User: Which surface does this nanobody cover on its target, a DUF2218 domain-containing protein from Pseudomonadaceae?

Target: MTIDLARAVHIVEKAFLPLHGEVREDPSDASFSFAVTDGSQVLASVAHVARSQYSHAGHLAALIERTRLELAHDGHLLEPWSMPG

Starting nanobody: QVQLQESGGGLVQAGGSLRLSCTTSGFTSDNFAISWFRQAPGEEREFVGAILNGFGLTDYADSVKGRFTISRDNAKNTFYLQMNSLKTEDTAVYYCAAKIFTTEVVNIRRSLDYWGQGTQVTVSS

The predicted pose of the binder on its target:
Amino acid sequence: MTIDLARAVHIVEKAFLPLHGEVREDPSDASFSFAVTDGSQVLASVAHVARSQYSHAGHLAALIERTRLELAHDGHLLEPWSMPG
Amino acid sequence: QVQLQESGGGLVQAGGSLRLSCTTSGFTSDNFAISWFRQAPGEEREFVGAILNGFGLTDYADSVKGRFTISRDNAKNTFYLQMNSLKTEDTAVYYCAAKIFTTEVVNIRRSLDYWGQGTQVTVSS
């Protein structure tokens, strides 16, 4: 099953608790960017996630897991997470 | 090629205000951040603040929070650092710097691709 933009955005918004996943959509090419914040500081940013990168669950999961790993290496505590569905 | 040029530096009395500009060119997308750093003589370069372009999200060093504000003039590809309530310890050369994003995870306080030449800010007591 392919993942549409709205679903991908929702997944990313929930993927970094207790940190905040901030997402910006670009409807012109159906891409999005996201940042992970702790309320006042930007901890990580990923730009221009294209449809080919998020429409397949394995690809989206890999991107999120890579982001989570970088945050953990920087010392940030994250709640457990796994790819939905 | 991305190019950055700072302007607006100068001499100002403590308690005063100054606005720096970072004029940008050469970006091929909106997926970038602009960061400000400063360096006093004999000190290491220190992060001042950053703005993620499309998001509008900002991040500031604790030493400048509440006094400095970053903004953008979209019509002119210019980013501003508004510095209020200036202190003598704010004296430094101020640099703007840029990071171009792809899908790689980026820490904008440390990972910068391009740098301007710097502009001097001197705060007198």

Model: It covers several strands, their adjoining loops and nearby helices. Binder CDR2 lies over target E22 to R24 and S33 to A35, while CDR3 runs along target S45 to A47 and reaches helical T67 and E70. Numbering is sequential along each chain, rather than by an antibody scheme. All structures and binding changes here are computed, not measured. Each mutant is compared with the reference, the best design so far.

User: What does T103P do in CDR3?

Model: The calculation is indifferent to it, so the reference stays. Proline, which has no amide hydrogen, loses threonine's backbone hydrogen bond with target A47. New packing against target Q53 may compensate.

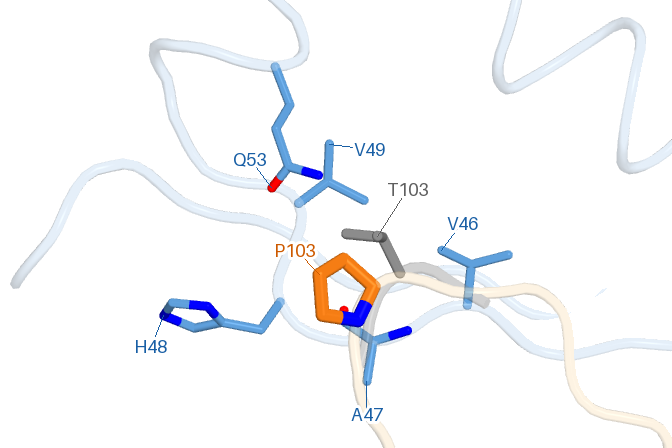
T103P beside target A47 and Q53, with the old side chain gray, the new one orange and target residues blue. The close-ups each come from a single predicted structure, whose polar contacts are dashed; only those that persist from model to model count as bonds in the text.

User: And T103N?

Model: This mutant is favored by the calculation and becomes the reference. Asparagine keeps the backbone bond with target A47 while also resting against Q53. A salt bridge appears between binder D30 and target R24, so the gain may not be purely local.

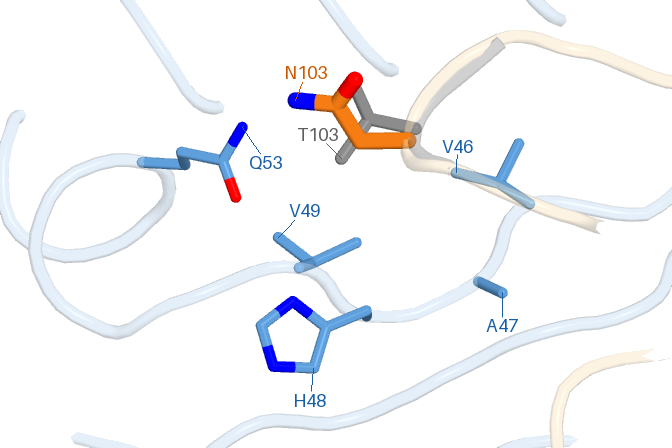
T103N with target A47, H48 and Q53.

User: What about G54D in CDR2?

Model: It comes out about level and is not kept. The backbone hydrogen bond to target R24 survives, but aspartate forms no salt bridge there, and binder D30 loses its own. Binder L52 shifts from target V42 to S45, and binder T102 loses its backbone bond with target A47.

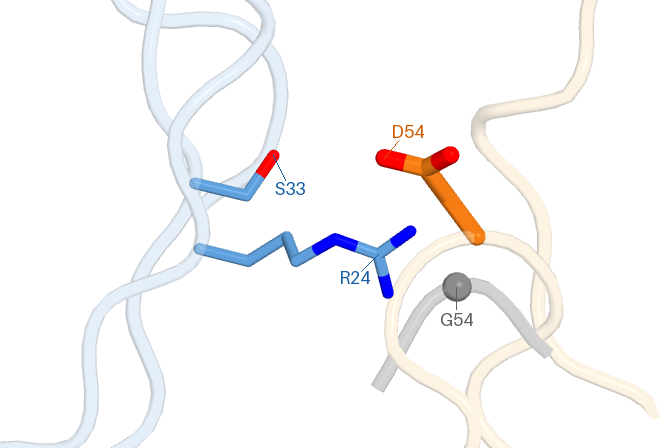
G54D with target R24 and S33.

User: How does N103S+N107H fare?

Model: The calculation disfavors the pair. Serine keeps the backbone bond with target A47 and hydrogen-bonds to Q53 instead of packing there. Histidine trades asparagine's hydrogen bond to target D74 for bonds to E70 and the L43 backbone. Binder D30 also loses its salt bridge. Either mutation could be responsible.

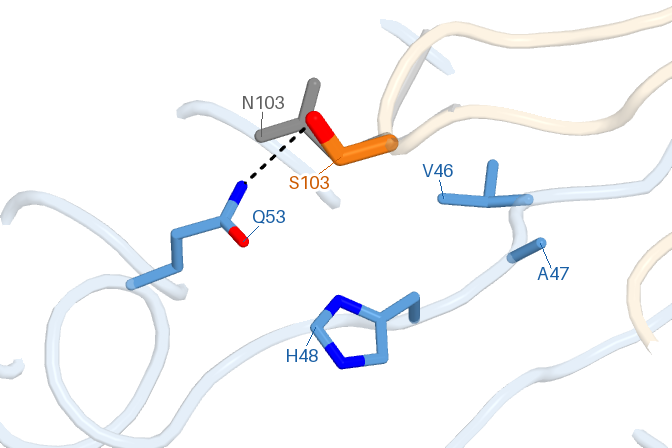
N103S with target A47 and Q53.

User: What happens with F55Y+R109M?

Model: It is strongly disfavored. In the reference, binder F55 lies across target E22 to R24 and S33 to A35, and binder R109 touches target Q41. The mutant cannot be placed reliably, so its contacts are unknown. Tyrosine's hydroxyl might suit that patch poorly, but the two effects cannot be separated.

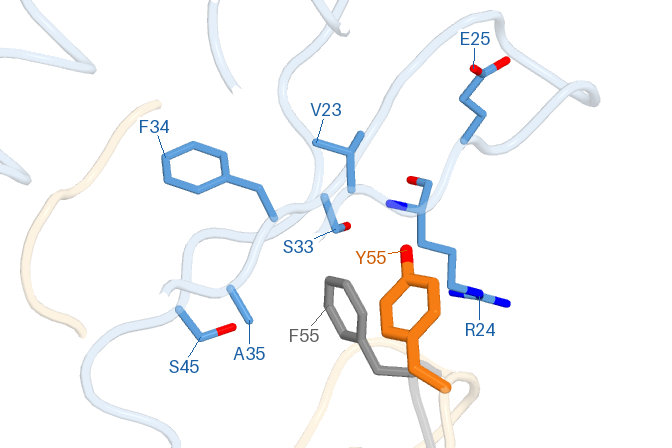
F55Y laid onto the reference's pose, with target R24, S33, F34 and A35.

User: And removing a side chain with N103G?

Model: The calculation favors it, making it the new reference. Glycine only grazes target V46 and A47. The Q53 packing disappears, as do the backbone bonds from binder 102 and 103 to target A47 and binder D30's salt bridge. These contacts do not explain the gain.

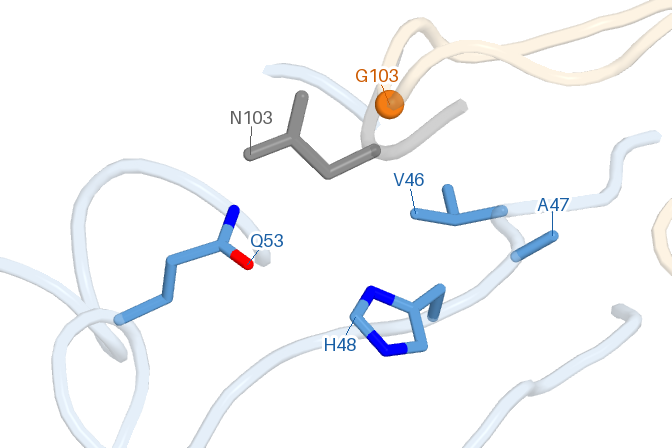
N103G with target V46, A47 and Q53.

User: What about T58L+V106Y?

Model: This pair is heavily disfavored, and no dependable arrangement of the complex emerges. Beforehand, binder T58 merely brushes target S40 and V42, while binder V106 pairs its backbone with target S45. A bulky ring might disturb that pairing, though leucine could also contribute.

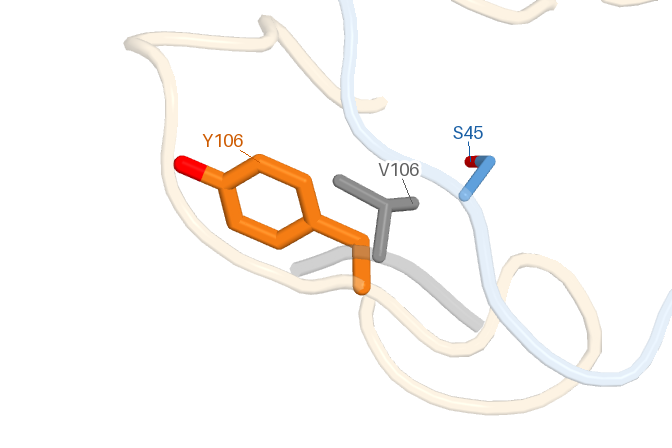
V106Y with target S45.

User: How does V106S do alone?

Model: Serine is disfavored by the calculation. The backbone bond with target S45 persists, binder G103 gains one with target A47, and binder R110 forms a salt bridge with target E70. The contacts leave the decline unexplained.

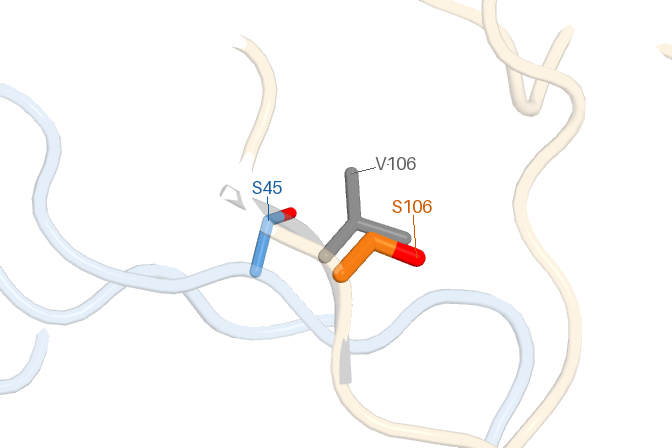
V106S with target S45.

User: And D59T in CDR2?

Model: It is disfavored. Aspartate packs against target Q41 and V42 and hydrogen-bonds to the V42 backbone, whereas threonine retains only the V42 packing. Binder I108 and R109 also lose their contacts with this loop. New contacts elsewhere, including a backbone bond from binder Y60 to target Q41, apparently fail to compensate.

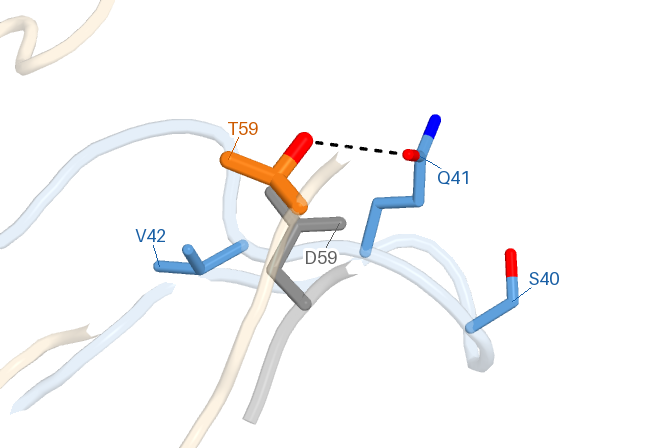
D59T with target S40, Q41 and V42.

User: What does V106L do?

Model: The calculation disfavors leucine, although the backbone bond with target S45 holds. Binder D59 exchanges its target V42 contacts for a hydrogen bond to Q41, binder T58 pairs with V42, and binder R109 leaves Q41. The cost may lie in this rearrangement along the target loop.

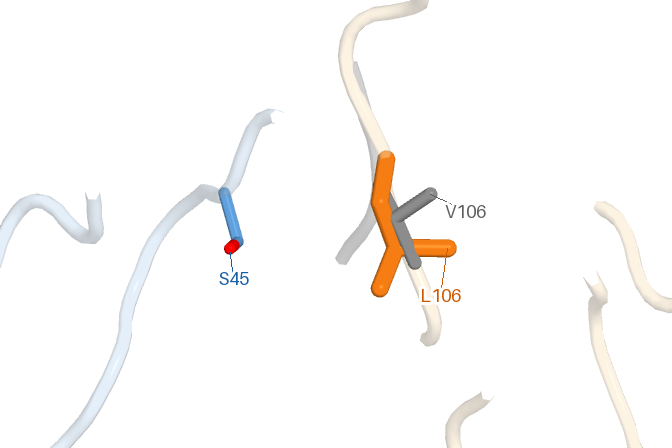
V106L with target S45.

User: And its neighbor, with V105A?

Model: That mutation is disfavored. Valine spans target V46 on the strand and T67 and E70 on the helix, while alanine reaches only T67. The two lost methyl groups probably fill the space between strand and helix.

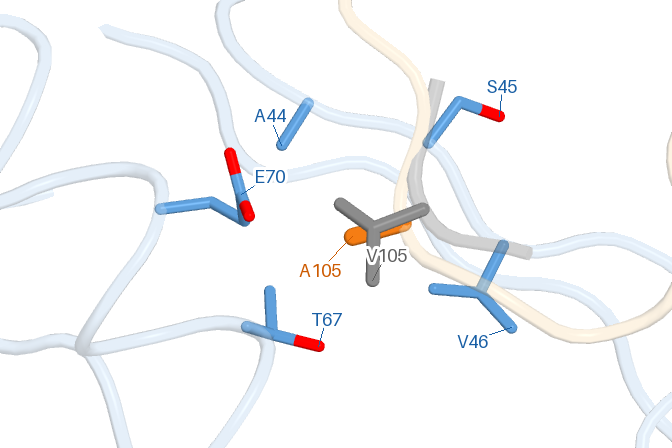
V105A with target V46, T67 and E70.

User: What about F101I in CDR3?

Model: It is strongly favored by the calculation and becomes the reference. Phenylalanine rests only on target A47, whereas isoleucine lies along S45, V46 and A47. Binder T102 and G103 both gain backbone bonds with A47, and binder L52 meets S45. The smaller, branched side chain seems to let CDR3 settle against the strand.

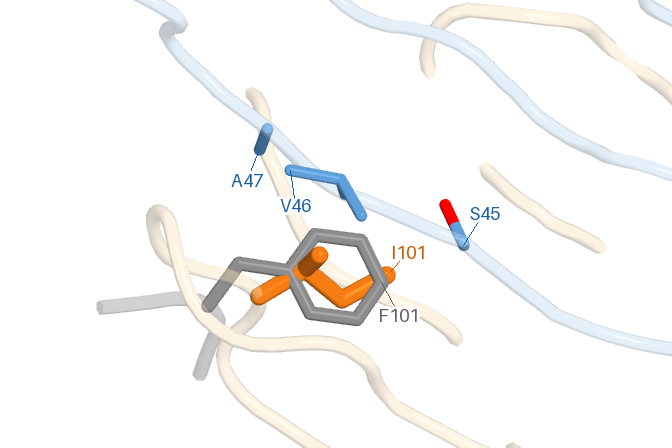
F101I with target S45, V46 and A47.

User: How does G103N+V106Q compare?

Model: The calculation favors it, and both mutations carry forward into the reference. Asparagine keeps the backbone bond with target A47 and adds packing and a hydrogen bond to Q53. Glutamine preserves the backbone pairing with target S45, and binder framework residue K65 gains a hydrogen bond to target S40. Glycine outranks asparagine alongside binder F101, so I101 may alter that preference, or glutamine may supply the gain.

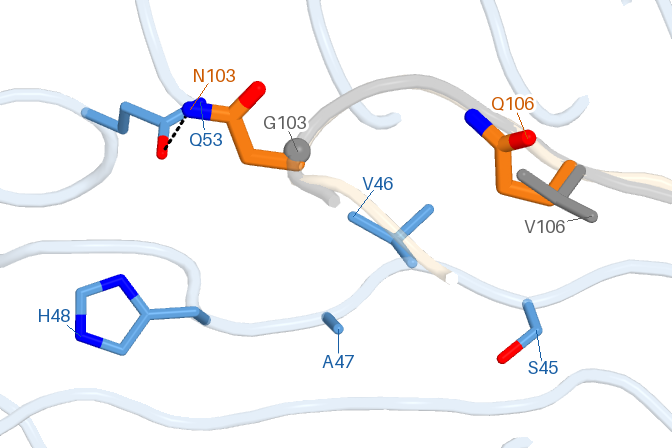
G103N+V106Q with target S45, A47 and Q53.

User: What happens with F55V?

Model: Valine is sharply disfavored. It reaches target S33 and F34 but loses E22, V23, R24 and A35. A broad aromatic ring can lie across neighboring strands, and valine is probably too short to replace it.

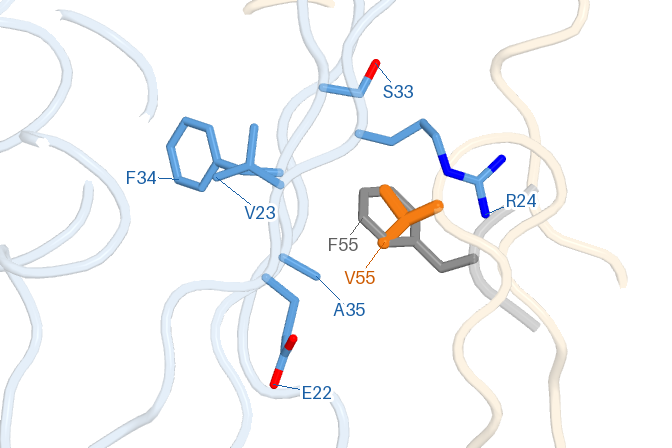
F55V with target E22 to R24 and S33 to A35.

User: And N31D in CDR1?

Model: The calculation sees little difference, so the reference stands. Both side chains touch target A47, suggesting that this contact tolerates a negative charge.

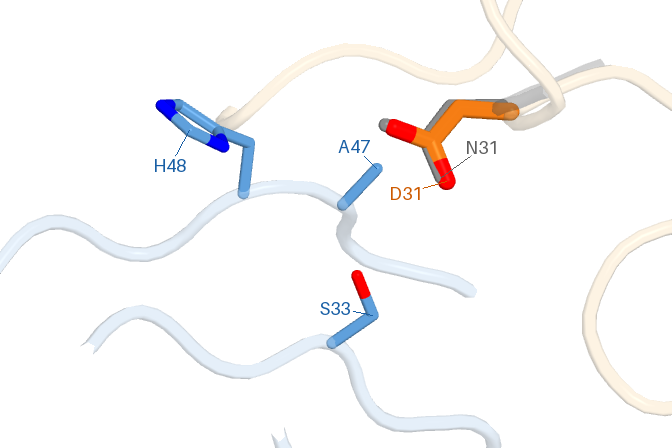
N31D with target S33, A47 and H48.

User: What about G54W?

Model: It is disfavored by a wide margin. The backbone bond to target R24 remains, and tryptophan adds packing against R24, S33 and A47. Since aspartate is tolerated here, the much larger ring may crowd the site, although the contacts alone do not show this.

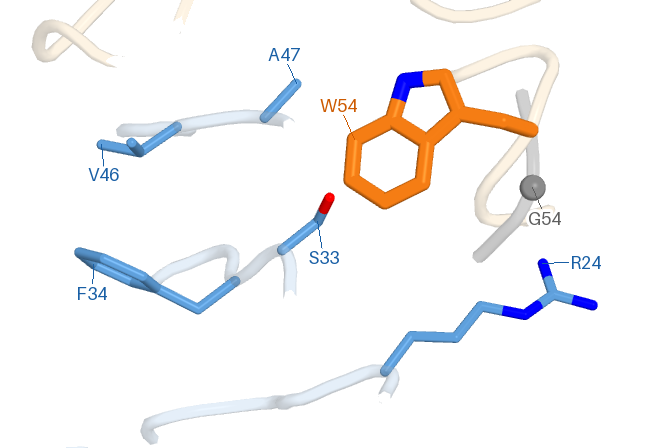
G54W with target R24, S33 and A47.

User: Which design ranks highest overall?

Model: The one carrying F101I+T103N+V106Q relative to the start. The calculation strongly favors it over the starting nanobody, and its interface is predicted with confidence.

Final nanobody: QVQLQESGGGLVQAGGSLRLSCTTSGFTSDNFAISWFRQAPGEEREFVGAILNGFGLTDYADSVKGRFTISRDNAKNTFYLQMNSLKTEDTAVYYCAAKIITNEVQNIRRSLDYWGQGTQVTVSS

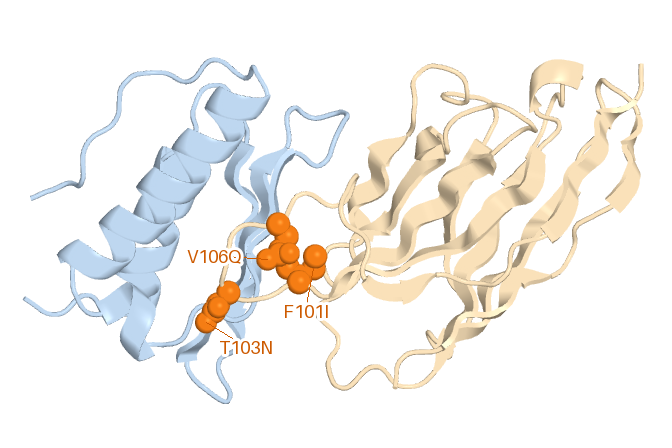
The final complex, with the target pale blue, the binder pale orange and side chains that differ from the start as orange spheres.

User: So what does this target want from a binder?

Model: The predictions favor a CDR3 whose backbone pairs with target S45 and A47 through binder positions 102, 103 and 106. They prefer compact, branched isoleucine at 101, and valine at 105 to bridge strand and helix. The amides N103 and Q106 are favored together, with N103 reaching target Q53, while binder N107 and R110 offer polar partners to target D74.

In CDR2, they favor aromatic F55 across the target strands and D59 against the backbone of target V42, with room for glycine or aspartate at 54.

They argue against shrinking binder 55 or 105, threonine at 59, tryptophan at 54, and serine or leucine at 106. Extra contacts alone do not ensure stronger predicted binding.